Researcher: A histidine on one of the target's helices sits in the middle of this site, with a lysine and an arginine nearby and a tyrosine on a neighbouring strand. The target is a bacterial M24 family metallopeptidase, and the binder is a 73-residue minibinder.

Target sequence: MSPNEEAKNEIDRKISIVRKILKANNLSAVRLRGVDWFAWATAGASNVVLLTTDVGIAEVIISADEAFVLTDSIEAERLEEEEIKGSYPIWKAAWQEPQQREAFVRELTHAGTVASDMPRDQELPLPKELREAKCILQPGEVDRYRTLCQEAAMAMTETLKDACQSWTGFELAARGSAALWSRGIHPALTLVGDERRLPLYRHATASADTLGDRAMLVFCARRHGLFANLTRFIYFRDPTARELRMKHDLAAIEAEIFDASRPGVSLGQIYETMRTSYAKFGYPGEIDKHHQGGTCGYLSREEVARPASENRIQAGMALAWNPSLIGCKIEDTVLVTDKGLEILTIDPAWPTFYAEDRMRPDYLVRT

Starting binder: SGGRKMTREELIEDFLEVVEFHIELIKKRFKRFLREVEEDGENFEEHLEKFLAFVEGREKEYEQKLERLLRAL

Modelled complex:
């Protein structure tokens, strides 16, 4: 089966999912405006121009018997030729007259009830069932995710192997972003922790500070709408005994999170596992300093695990767990399968250490 | 300037701390190995291989740390 036929099959299955939900909720249509939902509905096409917005320059509408990409005259030709390629019919408004789109939607839906991921006017929010379906990845989505995660991990290795102590955080973030862009990957997040700021902040943004004796680089890397989430450390000196102890303790905490990440387990149950694990290893207050991750896919986090979270892990979901201690973090993107977790953000060229029955990313040490 | 270099004495003590906590880790992992064998003796060799891989990983880190210490002395 050709890649185009597989993409059409994925889109057909997703349209079928939407139409069952329309009927069950007495809705005439859904409108999918977000950069995440557009990519979901189109099997990885992009409505992104400006990277800093959550709403794209085109949307998907799906009714009981029709489906369109809706856009304007500025974007329509490029979208057809480069993104949509016949997978949806494209309807366009004159860019000067956005009300034409609204009139088309009213006619298409017979002025019936519409739900949206970004509701406007009298539109309703998306039914929960649809949001749940987004998180359960189909075979084509898994294939795209595996490739993305491998390439993001390679971009991380490429960036950090050449890093210098005298770089600023801006330089490190710029180099990481360039390595991602050259692979057609959007650097949606590039956090940098440096020697001075790693003990101070869990969520350090890039700054003018020099890296110093060690640095952390964090990617949330997007392609085909999916997010590869990973964190790596470089040391320009030998890590201390305390830093090595924290590495091992955190890897052990992560292993308990991984072991608990099974189909049928709720995110709230995972949160309790994390709380207990942090306390067991002697870090009971650390769970309060930063979240530890959750489900991911078309967002860097679809749902962060919280004490009250009732949603359950299922096979086909992706997870990004990012537990941290002071100056220490471990993060990768994993796929939930019936046979356990598949770690996706692997580069064989990155150093690893054996931790609790798994090979985990080590610090890159360049003395 | 935030980057103070460790003294010879501090480097030696840091290495000894690595020795101490690696012993702690190996002790904990051995106790886990014993529980795994007790609960699943049919897979004894698999459990032994995992324990030995853990010890080997500690030896590698230990050797790297020692090598760096000796170069700094």
């Amino acid at each position: 089966m050709s890649p185009n036929e597989e993409a059409k099959n994925e889109i057909d299955r997703k349209i079928s999912i939407v139409r069952k939900i329309l009927k069950a909720n007495n809705l005439s249509a859904v409108r999918l405006r977000g950069v995440d939902w557009f990519a979901w509905a189109t099997a990885g096409a992009s409505n992104v121009v400006l990277l800093t917005t959550d709403v794209g320059i085109a949307e998907v509408i799906i009714s009981a018997d029709e489906a369109f990409v809706l856009t304007d005259s500025i974007e329509a030709e490029r979208l057809e030729e480069e993104e949509i390629k016949g997978s949806y019919p494209i309807w366009k408004a004159a860019w000067q007259e956005p009300q034409q789109r609204e009139a088309f939607v009213r006619e298409l839906t017979h002025a019936g009830t519409v739900a949206s991921d970004m509701p406007r006017d009298q539109e309703l929010p998306l039914p929960k069932e649809l949001r749940e379906a987004k998180c359960i990845l189909q075979p084509g989505e898994v294939d795209r995710y595996r490739t993305l995660c491998q390439e993001a991990a390679m971009a991380m290795t490429e960036t950090l192997k050449d890093a210098c102590q005298s770089w600023t955080g801006f330089e490190l973030a710029a180099r990481g972003s360039a390595a991602l862009w050259s692979r057609g990957i959007h650097p949606a997040l590039t956090l940098v922790g440096d020697e001075r700021r790693l003990p101070l902040y869990r969520h350090a943004t890039a700054s003018a500070d020099t890296l110093g004796d060690r640095a952390m680089l964090v990617f949330c890397a997007r392609r085909h709408g999916l997010f590869a989430n990973l964190t790596r450390f470089i040391y320009f000196r030998d890590p201390t005994a305390r830093e090595l102890r924290m590495k091992h303790d955190l890897a052990a905490i992560e292993a308990e999170i991984f072991d608990a990440s099974r189909p049928g387990v709720s995110l709230g149950q995972i949160y309790e596992t994390m709380r207990t694990s942090y306390a067991k290893f002697g870090y009971p207050g650390e769970i309060d300093k930063h979240h530890q991750g959750g489900t991911c896919g078309y967002l860097s986090r679809e749902e962060v695990a919280r004490p009250a979270s009732e949603n359950r892990i299922q096979a086909g979901m992706a997870l990004a767990w990012n537990p941290s201690l002071i100056g220490c973090k471990i993060e990768d993107t994993v796929l939930v399968t019936d046979k356990g977790l598949e770690i996706l953000t692997i580069d064989p060229a990155w150093p690893t250490f054996y931790a609790e029955d798994r090979m985990r990313p080590d610090y890159l040490v360049r003395t | 300037s935030g980057g103070r270099k460790m003294t010879r004495e501090e480097l030696i003590e840091d290495f000894l701390e690595v020795v101490e906590f690696h012993i702690e880790l190996i002790k904990k992992r051995f106790k886990r190995f014993l529980r795994e064998v007790e609960e699943d003796g049919e897979n004894f060799e698999e459990h032994l291989e995992k324990f030995l891989a853990f010890v080997e990983g500690r030896e590698k880190e230990y050797e790297q740390k020692l090598e760096r210490l000796l170069r700094a002395l």

How do they meet?

Modeller: The structures and binding effects are all predictions, so any of them may be mistaken. The histidine is the target's H248. The binder's first helix lies along target A241, L244, R245 and H248 and reaches the acidic loop at E356 and D357. Its second helix runs past target Y354, H248, K247 and D238.

Researcher: What does E61D do, in the binder's second helix?

Modeller: E61 forms a salt bridge with target K247 and both packs against and hydrogen-bonds to H248, though it lies near the like charge of D362. The variant ranks far worse and has no reliable pose. Aspartate keeps the charge but is a methylene shorter, so it probably cannot reach the same partners.

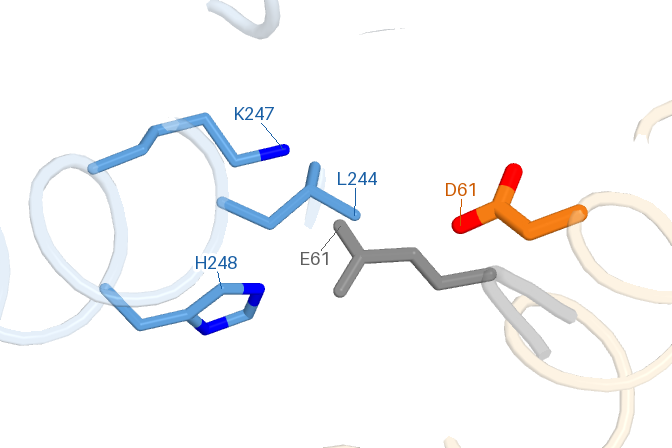
E61D beside target L244, K247 and H248, with the old side chain gray, the new one orange and the target's residues blue. Only one of the repeated predictions is pictured each time, with dashes for its possible hydrogen bonds; the text follows the consensus of the predictions, so the two can differ.

Researcher: And E17W, in the first helix?

Modeller: E17 rests against target A241. Predicted affinity decreases sharply with tryptophan, and the binder's placement becomes uncertain. A large, rigid ring may fit poorly against this part of the target helix.

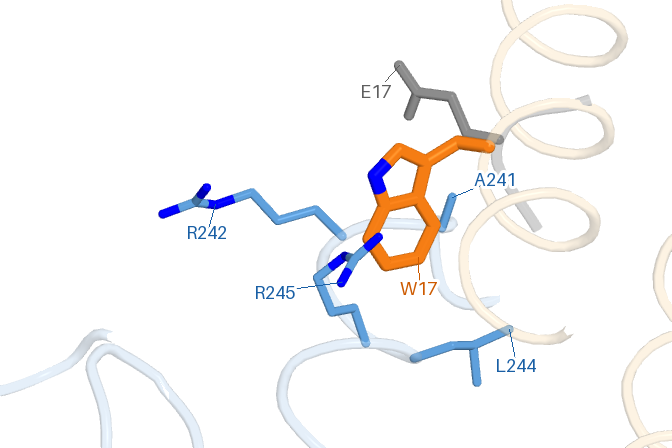
E17W laid onto the earlier pose, near target A241, R242, L244 and R245.

Researcher: What about G3K together with F21Q?

Modeller: G3, in a binder loop, only grazes target D213, while F21 lies across A241, L244, R245 and H248. The pair is predicted to be strongly deleterious, leaving no dependable pose. Losing the ring's broad nonpolar surface is the likelier cause, but neither substitution appears alone.

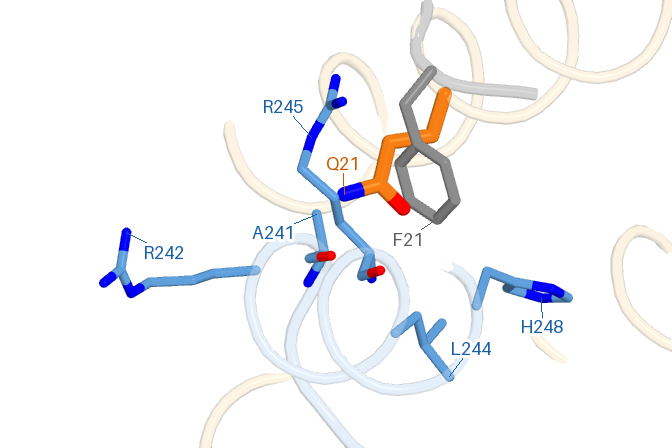
F21Q laid onto the earlier pose, among target A241, R242, L244, R245 and H248.

Researcher: How does E61K fare?

Modeller: It replaces the glutamate that holds target K247 and H248 close to D362. This variant ranks far worse, with no trustworthy placement. Lysine might suit D362, but it would face K247 with a like charge and cannot accept a hydrogen bond. Taken with E61D, this suggests that both charge and reach matter.

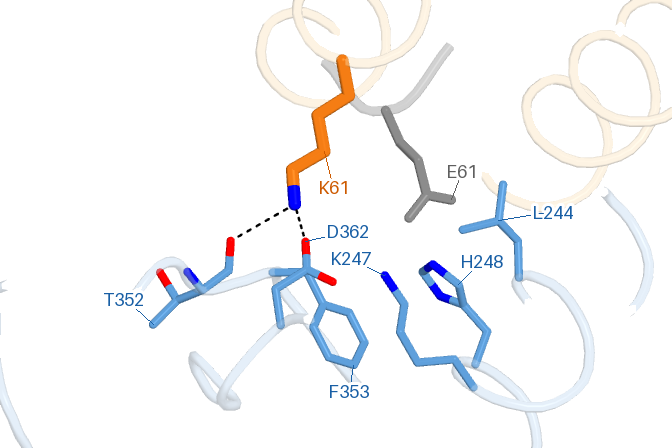
E61K with target L244, K247, H248, T352, F353 and D362.

Researcher: What happens with A53F?

Modeller: A53, on the second helix, touches target Y354. The substitution is predicted to be neutral, so the starting sequence remains the working design. The new ring packs against Y354 and M359, while binder K50 loses its contact with D357. The gain and the loss may cancel.

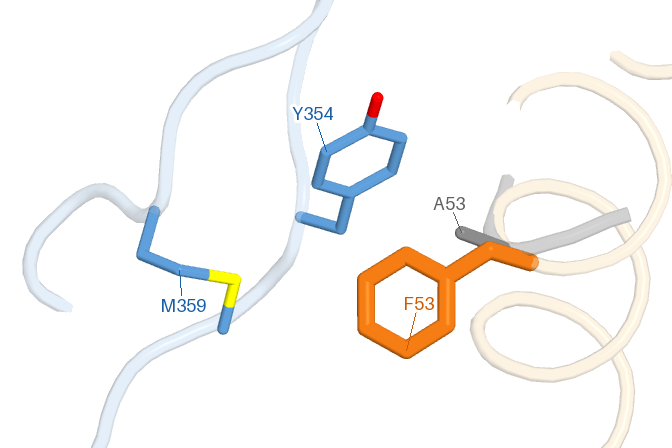
A53F next to target Y354 and M359.

Researcher: And E17K with V18L?

Modeller: Both original residues sit against target A241. Together the substitutions bring a large decrease in predicted affinity, and no clear pose emerges. Lysine could be repelled by the nearby target arginines, or leucine could crowd A241. The two effects cannot be separated here.

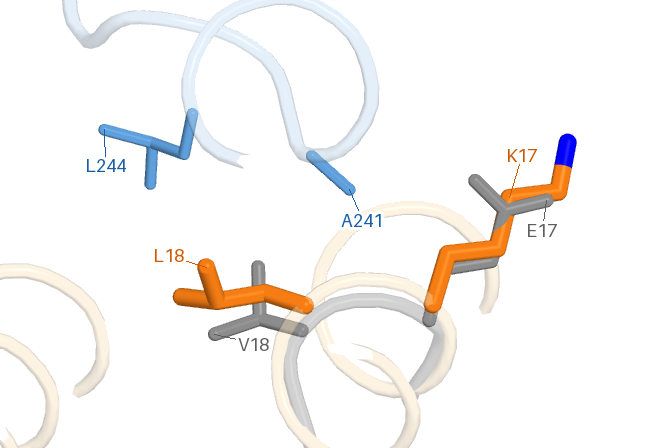
V18L and E17K laid onto the earlier pose, beside target A241 and L244.

Researcher: What does A53K give?

Modeller: It replaces the alanine that touches target Y354. Predicted affinity increases, and this variant becomes the working design. K53 still packs on Y354 and makes no new salt bridge, so the contacts leave the gain unexplained. Extra bulk alone seems insufficient, given the phenylalanine result. A positive charge may suit a region that includes target E356 and D357.

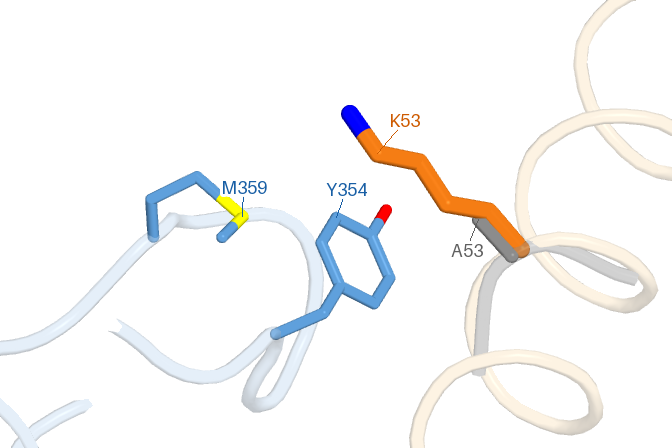
A53K next to target Y354 and M359.

Researcher: With K53 in place, what about F54R?

Modeller: F54 also packs against target Y354. Arginine there is predicted to be highly deleterious, and the complex has no convincing pose. A flexible, charged side chain is probably a poor replacement for one aromatic ring against another, even with acidic residues nearby.

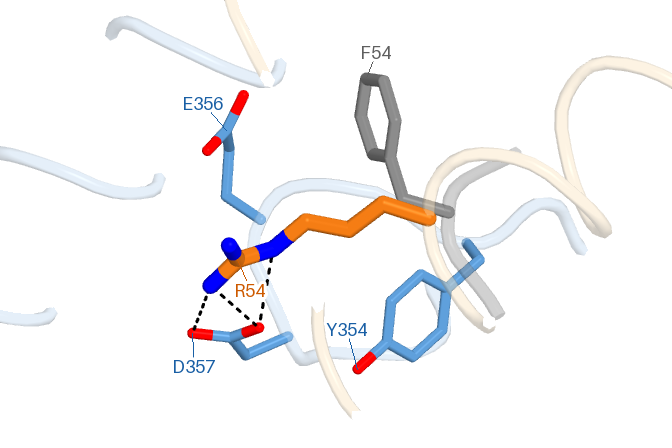
F54R with target Y354, E356 and D357.

Researcher: How do K50W and E61Q do together?

Modeller: K50 lies against target D357, and E61 engages K247 and H248. The variant ranks far below the working design and cannot be placed with confidence. Glutamine keeps glutamate's length but cannot form the salt bridge, which fits the other results at position 61. However, tryptophan also removes a positive charge beside D357, so either could be responsible.

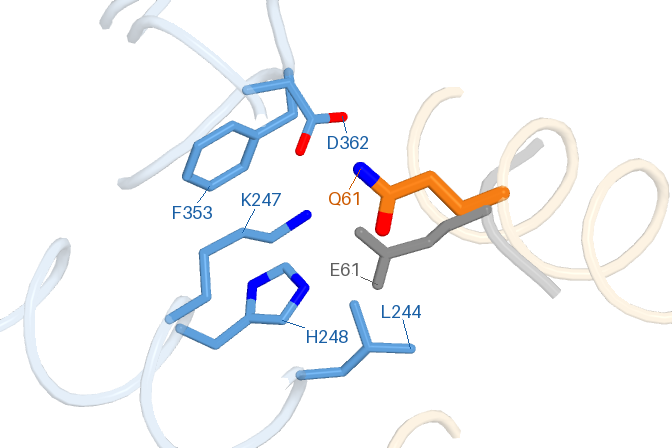
E61Q laid onto the earlier pose, near target L244, K247, H248, F353 and D362.

Researcher: What is the effect of R58S?

Modeller: R58, on the second helix, packs against target H248 and hydrogen-bonds to the backbone of Y354. With serine, predicted affinity decreases steeply. S58 keeps no stable contact with the target. In the first helix, E17 picks up contact with A241 and V18 with L244, while F21 loses A241. Serine is presumably too short to link the target's helix and strand as arginine does.

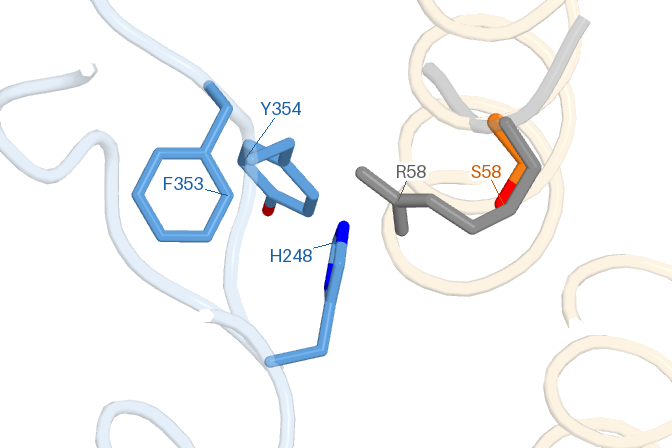
R58S with target H248, F353 and Y354.

Researcher: And K65N, further along that helix?

Modeller: K65 packs against target D238, forms a salt bridge with it and hydrogen-bonds to the backbone of P239. The substitution ranks much worse. N65 merely brushes P239 and L244, and again binder V18 gains L244 while F21 loses A241. Asparagine likely lacks both the length and the charge to hold this loop.

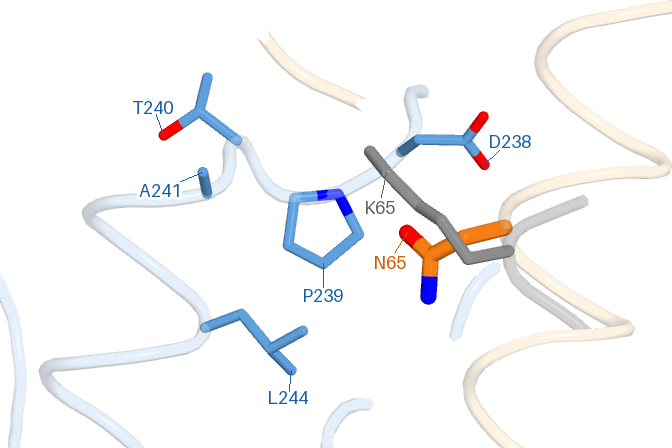
K65N with target D238, P239, T240, A241 and L244.

Researcher: What about V18A with F54Y?

Modeller: V18 touches target A241, and F54 touches Y354. The combination is predicted to be beneficial, and both join K53 in the working design. A18 and Y54 keep those same partners. Elsewhere, binder E17 gains contact with A241 and H22 with L244, while F21 loses A241 and K65 stops packing on D238, though its salt bridge stays. Alanine may let the first helix settle differently, and tyrosine preserves the aromatic ring, but neither can be credited alone.

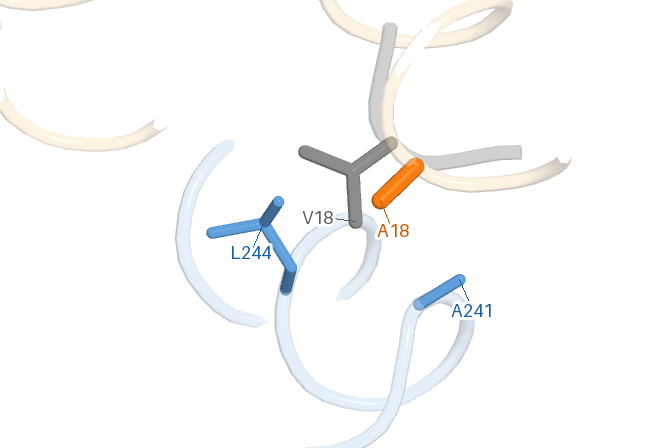
V18A beside target A241 and L244.

Researcher: What does H22L do on that background?

Modeller: H22, in the first helix, now packs against target L244. The variant ranks better, so L22 is carried into the working design. Leucine keeps that contact, and binder D14 no longer sits close to the like charge of target D238. A nonpolar side chain plausibly suits L244 better than a polar imidazole does, and the eased repulsion may help too.

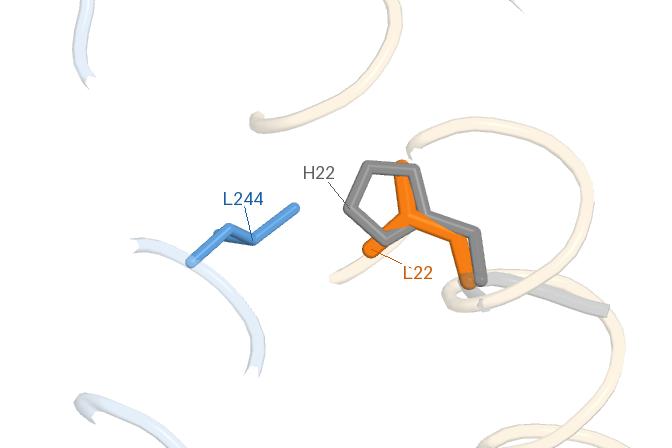
H22L beside target L244.

Researcher: And D14Y with R68I?

Modeller: D14 packs on target T240 and A241 and hydrogen-bonds to the A241 backbone. R68 packs on D238 and V365 and forms a salt bridge with D238. Predicted affinity decreases greatly, and no reliable pose remains. Tyrosine probably cannot reproduce aspartate's close backbone hydrogen bond, and isoleucine cannot pair with an acid, but how the loss divides between them is unknown.

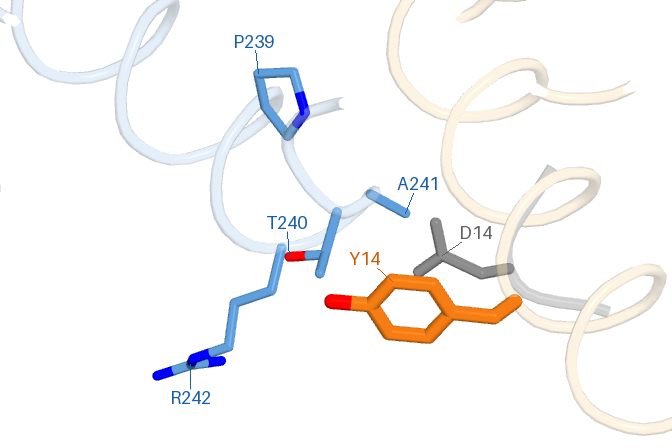
D14Y laid onto the earlier pose, near target P239, T240, A241 and R242.

Researcher: Which design comes out best overall?

Modeller: The one carrying V18A, H22L, A53K and F54Y. It ranks far better than the start, and its interface is predicted with confidence.

Final binder: SGGRKMTREELIEDFLEAVEFLIELIKKRFKRFLREVEEDGENFEEHLEKFLKYVEGREKEYEQKLERLLRAL

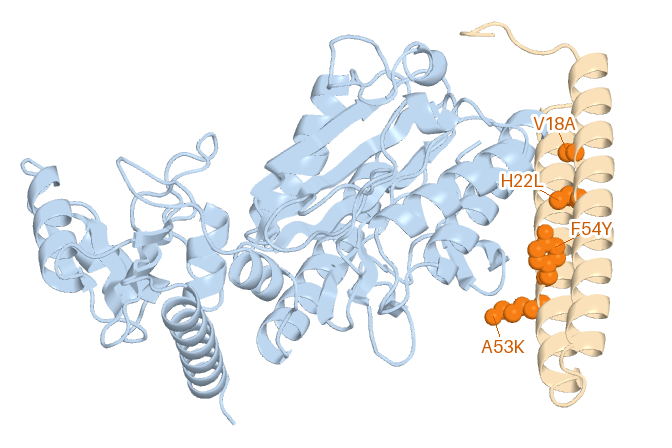
The whole final complex, with the target pale blue, the binder pale orange and the side chains that differ from the start as orange spheres.

Researcher: So what does this target want from a binder?

Modeller: The predictions favor long, charged side chains on the second helix: glutamate at 61 for target K247 and H248, arginine at 58 for H248 and the Y354 backbone, and lysine at 65 for D238 and P239. Against target Y354, they favor an aromatic ring at binder position 54 and lysine at 53, where phenylalanine adds nothing overall. On the first helix, they favor leucine at 22 against L244.

Keeping F21, D14, K50 and R68 also looks sensible, as does a small residue at 18 facing A241, although that evidence comes from paired substitutions. The binder's salt bridges from E24 to R245 and from R29 and R32 to the acidic loop persist but are untested.

The predictions argue against shortening the side chains at 58, 61 or 65, reversing the charge at 61, putting arginine at 54, or placing tryptophan at 17 beside target A241.